Side-chain substitutions in a nanobody directed against a PqqD family protein

The nanobody covered a surface formed by a strand, the loop that follows it and a neighbouring helix of its target, a PqqD family protein from Alphaproteobacteria. All structures and binding effects described here were computed, and none was measured.

Target sequence: MPNAPISESSTSSRNPALIATEVDGEVVMMHLDLGRYFGLDSIATDIWKRLETPMTFAALIDGLQADYEAERAVIAADVARLLAEMADKGLVALG

Starting nanobody: QVQLQESGGGLVQPGGSLRLSCTASESLPHVVSRGWYRQISGKERELVARIIIEEGKTDYSDSVKGRFTITRDNTKNTVYLQMNSLKRGDTAVYYCNALLYKLSVWEEIWGQGTQVTVSS

Here is the predicted structure of the unmutated complex.
């Protein structure tokens, strides 16, 4: 478990300072003030799309579990790592 | 913030040579590729040369093959573009870039560009 773990009730939301669009099924983003460009593929794009409105970790995992054939614990671990990376890059905020 | 800084541009005669440098302000984690692009006035930015870090594979546009060489110095966070047998058509602003990838997140970082002018 991470030292500051994402709980089931933790809320994730998009960073509003990003301009995002979709190219060939993948989200690409630009930070308005920094001139840095980001792209998401695979499950990171799926997570971004689901975060059109803020979501709890539990709700996000429940939705992904319906679409992916993996155990909930596996999905939760992978998603927690992805959310941490996205937060580190300033793409999302974790509550 | 990590920044890329180009240097080595300038005025050169046809047939001449220049060496461009692109230094990152700090070590780049999870870098996939380093490359050089150029923008000829009135045209879209185009790939010139790229090195894929993990494999050491280099890619060149057809217009520069055999004349340009990309190299990397890991210890200095720097990539170089050796440009030989320069032609007037090589006149452009040259930009370096870095592509980072971790956990399904891509990031592109661009330099501010350096002018190369090939003129007699």
């Amino acid at each position: 478990m991470p030292n500051a773990p994402i709980s089931e009730s933790s809320t994730s939301s998009r960073n509003p300072a990003l301009i995002a669009t979709e190219v060939d099924g993948e989200v690409v983003m630009m930070h308005l003030d920094l001139g840095r460009y980001f792209g998401l593929d695979s499950i990171a794009t799926d997570i971004w799309k689901r975060l059109e409105t803020p979501m709890t970790f539990a709700a996000l995992i429940d939705g992904l579990q319906a679409d992916y054939e993996a155990e909930r614990a596996v999905i939760a671990a992978d998603v927690a790592r992805l959310l941490a990376e996205m937060a580190d890059k300033g793409l999302v905020a974790l509550g | 913030q990590v920044q890329l800084q180009e240097s080595g541009g300038g005025l050169v005669q046809p047939g001449g040579s220049l060496r461009l440098s692109c230094t990152a302000s700090e070590s780049l984690p999870h870098v996939v590729s380093r490359g050089w692009y150029r923008q000829i006035s009135g045209k879209e930015r185009e790939l010139v040369a790229r090195i894929i870090i993990e494999e050491g594979k280099t890619d060149y546009s057809d217009s520069v093959k055999g004349r340009f060489t990309i190299t990397r110095d890991n210890t200095k966070n720097t990539v170089y573009l050796q440009m030989n047998s320069l032609k007037r058509g090589d006149t452009a602003v040259y930009y370096c870039n870095a592509l980072l990838y971790k956990l399904s997140v891509w990031e592109e970082i661009w330099g501010q560009g350096t002018q190369v002018t090939v003129s007699s």

Residues are numbered sequentially along each chain, not by an antibody scheme. The binder's CDR3 ran alongside target strand residues Y37 to G39 and loop residue D41, pairing backbone to backbone, and also reached R81, E85 and K89 on the helix. Each variant was built from the current lead, initially the starting nanobody. All substitutions were in the binder, and in CDR3 unless stated otherwise.

(1) E107→I replaced a glutamate that formed salt bridges with target R36 and K89 and lay against F38. The substitution was predicted to be affinity-reducing. No reliable bound arrangement emerged, plausibly because isoleucine cannot pair with the flanking positive charges.

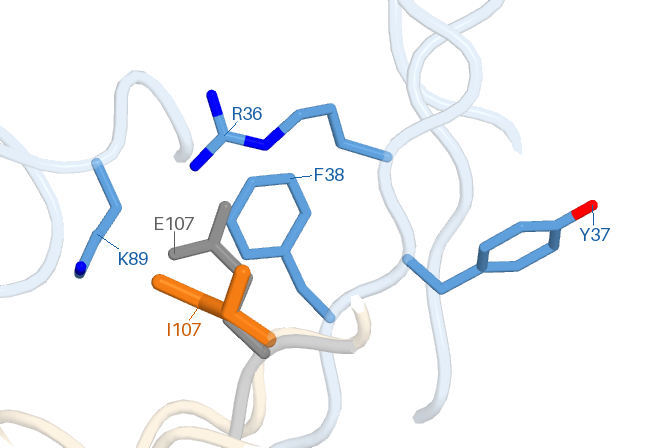
E107→I overlaid on the earlier pose near R36, F38 and K89, with the old side chain gray, the new one orange and target residues blue. Throughout, dashed lines are the polar contacts of just the one model drawn; the text follows the consensus of the predictions, so the two can differ.

(2) S104→N and W106→A altered a serine hydrogen-bonded to target D41 and a tryptophan resting on G39, both also paired through the backbone. The variant's predicted affinity was lower than the current lead's. It could not be placed with confidence, and either the larger residue at 104 or the missing ring at 106 may have been responsible.

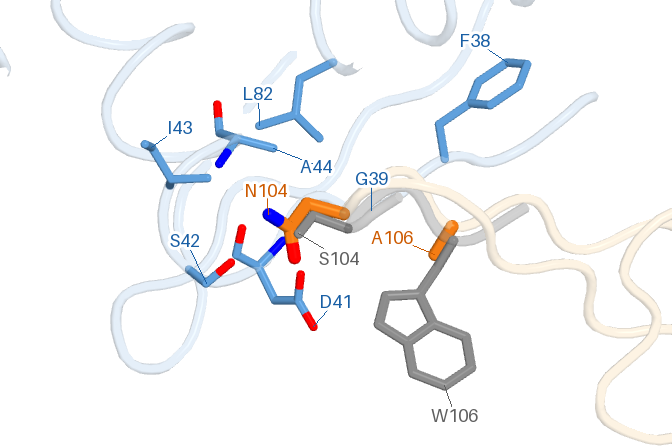
S104→N and W106→A overlaid on the earlier pose near G39, D41 and L82.

(3) W106→F alone exchanged the ring over target G39 for a smaller, nonpolar one. Its predicted effect was to reduce binding. The pose was uncertain, suggesting that an aromatic ring was not in itself sufficient here.

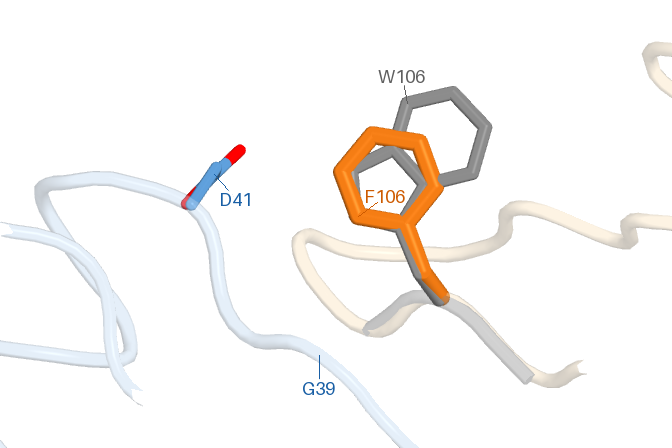
W106→F beside target G39 and D41.

(4) V105→I enlarged a valine touching target L40 and E85, while W106→Y changed the ring over G39. The modelled interface bound better, and this variant became the current lead. I105 additionally reached L82, M86 and L91, and Y106 preserved the tryptophan's contacts, although binder S104 stopped packing against D41. Fuller occupation of a hydrophobic pocket was a likely explanation, but the substitutions were not tested separately.

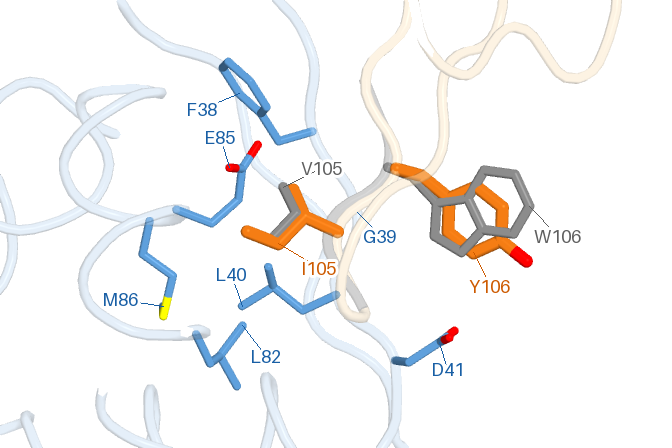
V105→I and W106→Y among target G39, L40, L82, E85 and M86.

(5) Y101→M, E107→P and E108→G replaced, respectively, a hydrogen-bond partner of target D41, the salt-bridging glutamate and a residue backbone-paired with Y37. With these, the binder was predicted to bind far less tightly. No dependable pose was found. Besides the loss of polar groups, proline and glycine both tend to destabilise strand pairing.

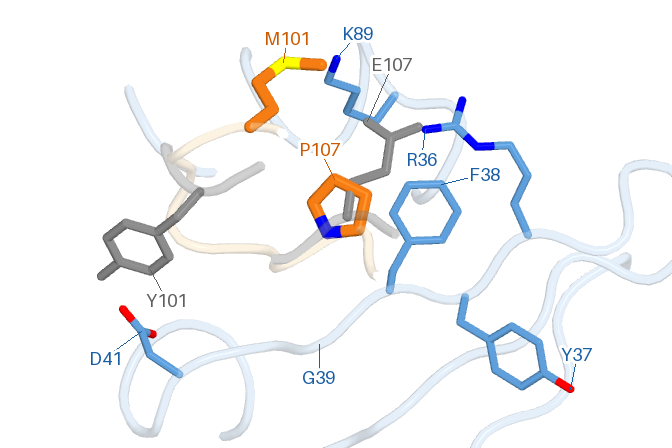
E107→P and Y101→M near target R36, F38, D41 and K89.

(6) Y101→R and S104→L changed two residues hydrogen-bonded to target D41. The pair was predicted to be strongly affinity-reducing. The binding mode was unresolved; leucine may have been too bulky for the serine's site, though its effect was not isolated.

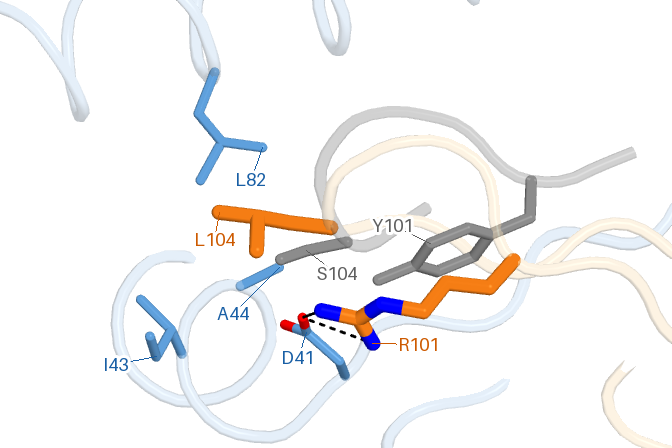
S104→L and Y101→R near target D41, A44 and L82.

(7) L103→K and S104→Y replaced a leucine lying against target R81 and E85 and the serine paired with D41. Computed affinity was far below that of the current lead. No credible complex resulted. A large ring at 104 could have obstructed backbone pairing, although the lysine may also have contributed.

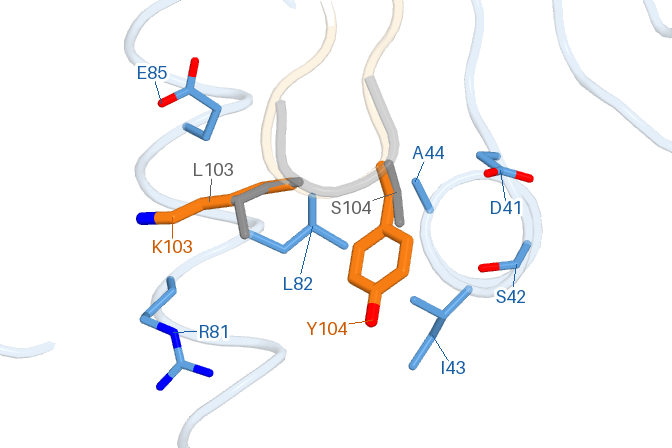
S104→Y and L103→K near target D41, R81, L82 and E85.

(8) S104→V changed only the serine beside target D41. It was predicted to reduce binding greatly, and the binder had no well-defined position. Since valine is only modestly larger, the site seemed to require a very small side chain, a hydroxyl, or both.

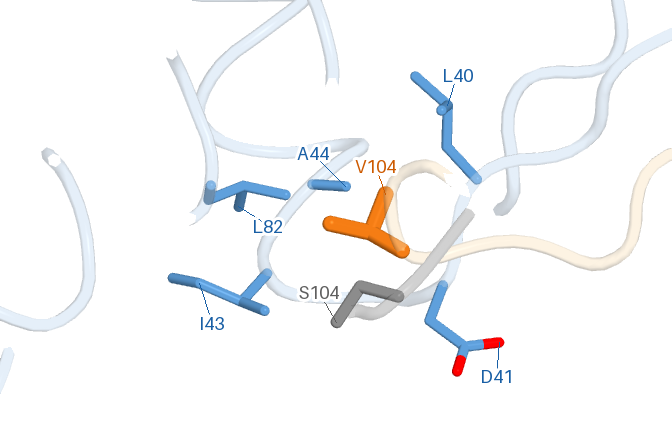
S104→V overlaid on the earlier pose near L40, D41, A44 and L82.

(9) I105→V, Y106→L and E108→A altered the isoleucine in the target's hydrophobic pocket, the ring on G39 and the backbone partner of Y37. The modelled interface bound far worse, with no trustworthy pose. Valine had been accommodated in the starting design, so its return seemed unlikely to be the whole cause; losing the ring may have mattered too.

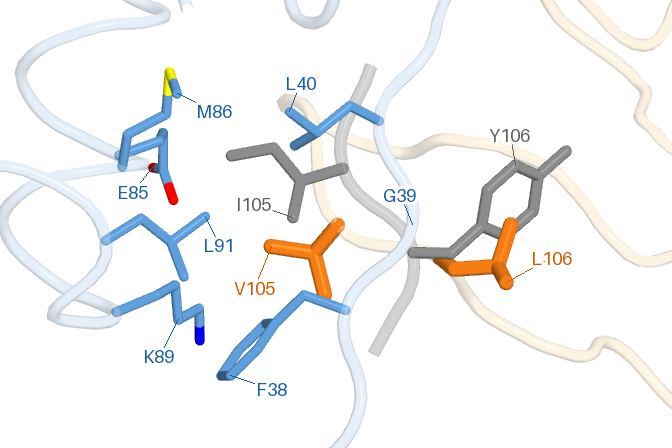
I105→V and Y106→L near target G39, L40, M86 and L91.

(10) E108→L replaced a glutamate whose only contact was a backbone hydrogen bond to target Y37. The binder was predicted to bind more tightly, and the variant became the current lead. L108 kept that bond and added no contact, so the contacts did not explain the gain. Removing an unpaired charge beside the interface may have helped.

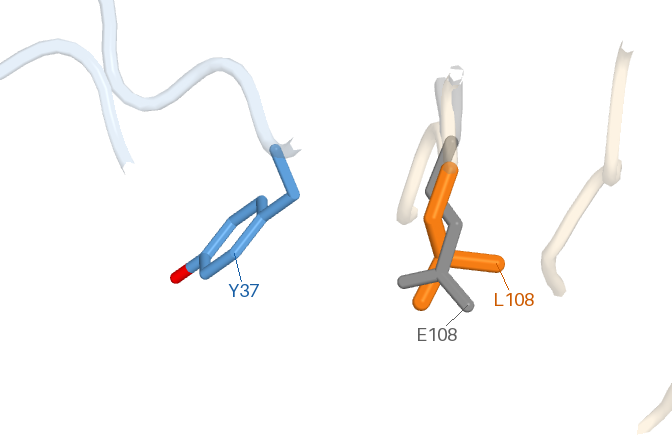
E108→L beside target Y37.

(11) H30→R in CDR1, with E54→A and G56→N in CDR2, changed residues that had no persistent contact with the target. The combination was predicted to be roughly affinity-neutral and was not retained. The new residues likewise stayed clear of the target.

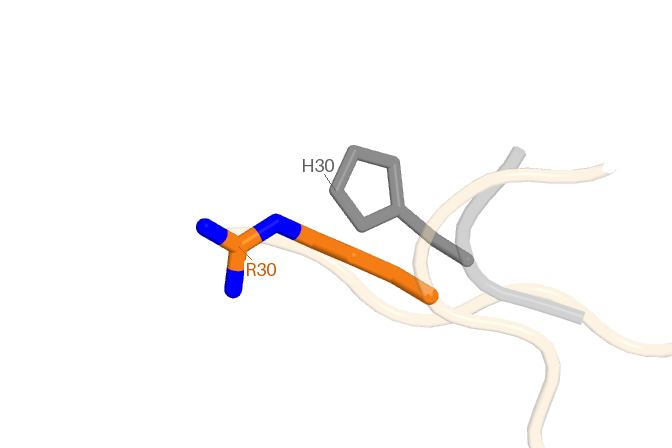
H30→R, with no target residue near enough to be drawn.

(12) L103→W, S104→N and E107→A replaced the leucine on target R81 and E85, the serine at D41 and the glutamate bridging R36 and K89. Predicted affinity was much lower than the current lead's. The complex could not be modelled reliably, consistent with earlier losses involving 104 and 107, and the tryptophan's own effect remained unknown.

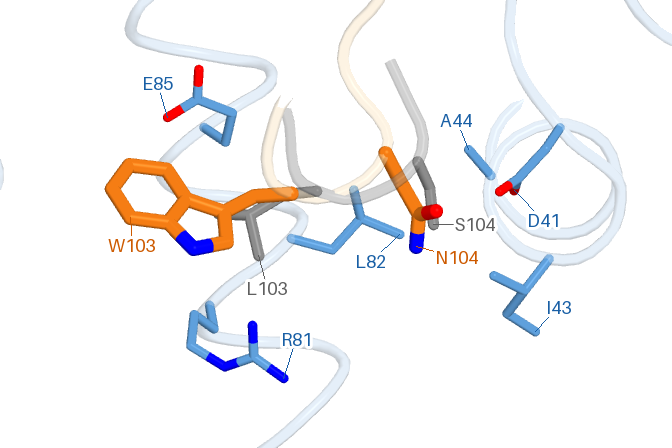
S104→N and L103→W overlaid on the earlier pose near D41, R81, L82 and E85.

(13) Y101→R and E107→Y replaced the tyrosine hydrogen-bonded to target D41 and the glutamate between R36 and K89. Their predicted effect was to reduce binding. R101 formed a salt bridge with D41, while Y107 lay against F38 and K89 without the glutamate's charge pairing. Binder L103 and S104 gained contact with L82, and S104 with A44, but binder Q1 left R36 and framework W110 left Y37. The gains apparently did not compensate for losses around the strand.

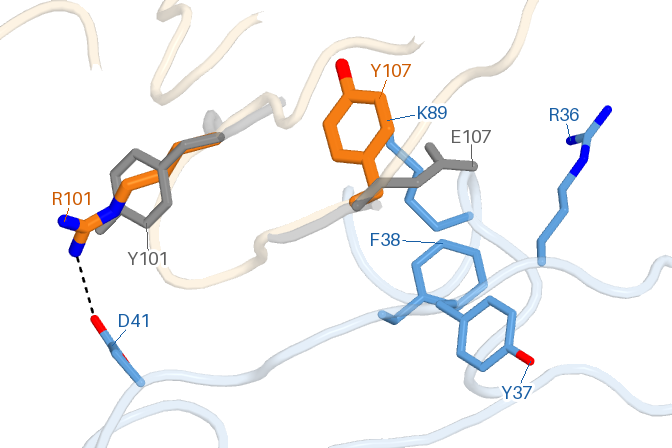
E107→Y and Y101→R near target R36, F38, D41 and K89.

(14) L103→R alone replaced the leucine against target R81 and E85. The modelled interface bound about the same, and the current lead was kept. Arginine touched the same residues but brought its charge close to R81; the nearby acidic E85 may have offset the repulsion.

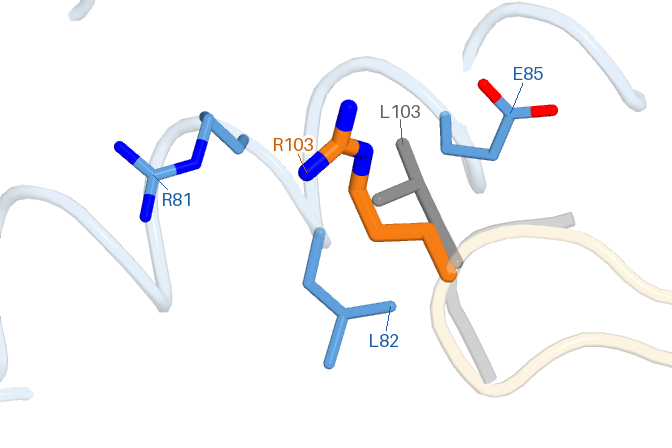
L103→R beside target R81, L82 and E85.

(15) K102→R replaced a lysine that lay against target E85 and formed a salt bridge with it. The binder was predicted to bind about as tightly, and the substitution was not adopted. Arginine reproduced both interactions, suggesting that either basic side chain served.

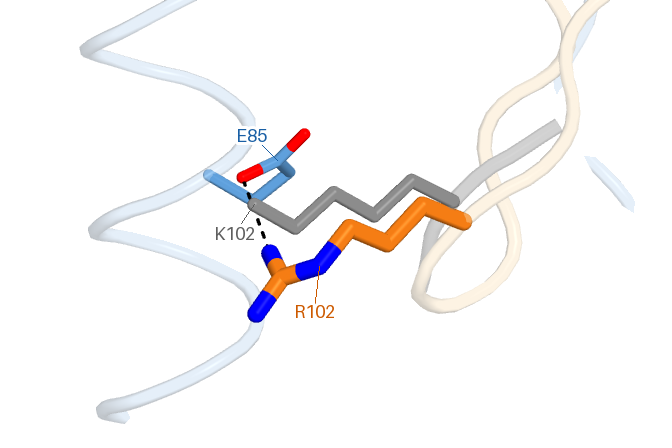
K102→R beside target E85.

(16) H30→R and G56→N, in CDR1 and CDR2, were combined with L100→V; none of the original residues touched the target consistently. The set was predicted to be affinity-enhancing and became the current lead. The new residues made no lasting contact either, but binder S104 now touched target L82 and Y106 touched D41. Valine, which favors extended backbones, may have adjusted CDR3 indirectly. It was never tested alone, however, and variant 11, which shared the other two substitutions, also carried E54→A.

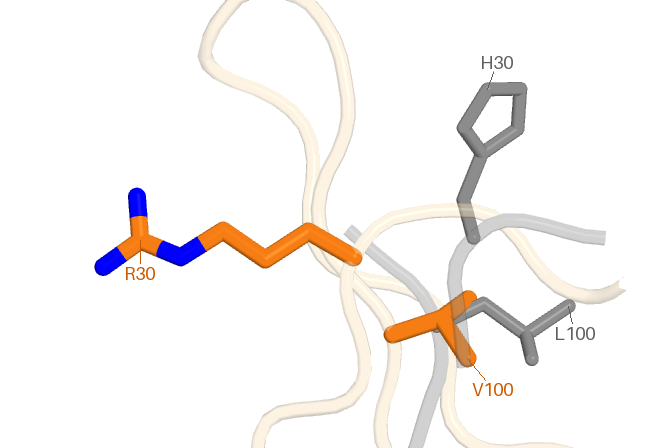
H30→R and L100→V, with no target residue near enough to be drawn.

(17) L108→Y replaced the leucine backbone-paired with target Y37. Computed affinity was lower than that of the current lead, which was retained. Tyrosine kept the backbone bond and added packing against Y37 and F38, so the contacts did not account for the decline.

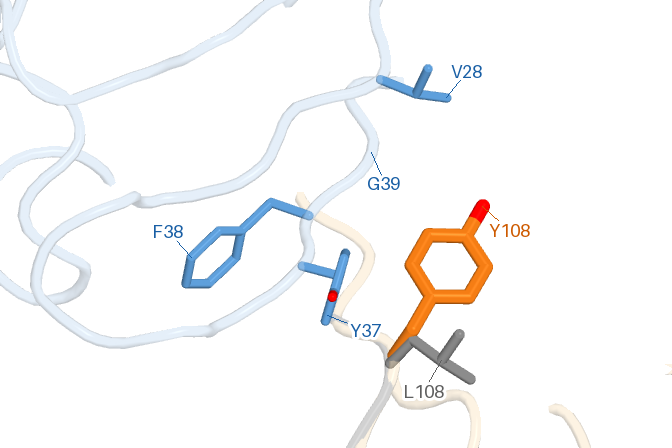
L108→Y near target V28, Y37 and F38.

The best design overall was variant 16, carrying H30→R, G56→N, L100→V, V105→I, W106→Y and E108→L. It was predicted to bind far better than the starting nanobody, although its modelled interface was only moderately confident.

Final nanobody: QVQLQESGGGLVQPGGSLRLSCTASESLPRVVSRGWYRQISGKERELVARIIIEENKTDYSDSVKGRFTITRDNTKNTVYLQMNSLKRGDTAVYYCNALVYKLSIYELIWGQGTQVTVSS

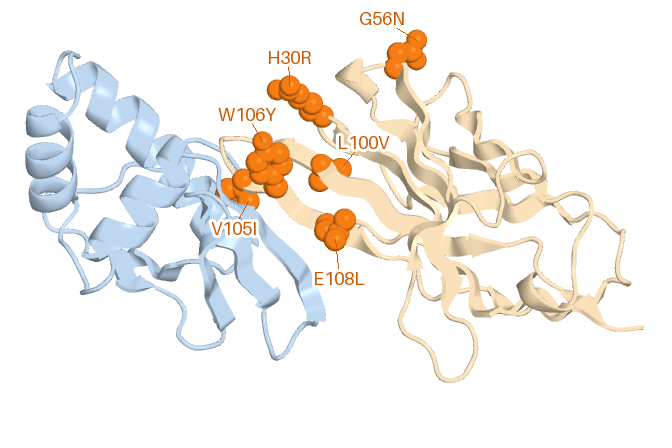
The final complex, with the target pale blue, the binder pale orange and side chains differing from the start as orange spheres.

The predictions favored an extended CDR3 in which binder positions 104, 106 and 108 paired through the backbone with target D41, G39 and Y37. Along it, they favored serine at 104, glutamate at 107 between target R36 and K89, and isoleucine at 105 in the pocket of L40, L82, M86 and L91, introduced together with tyrosine at 106. Leucine was preferred to glutamate or tyrosine at 108. Lysine or arginine at 102 suited target E85, and 103 accepted leucine or arginine. Tyrosine at 101 supplied a hydrogen bond to D41, although its importance was never isolated. The predictions disfavored enlarging S104, removing the charge of E107, and placing phenylalanine at 106, where smaller aliphatic residues also appeared only in poorer variants.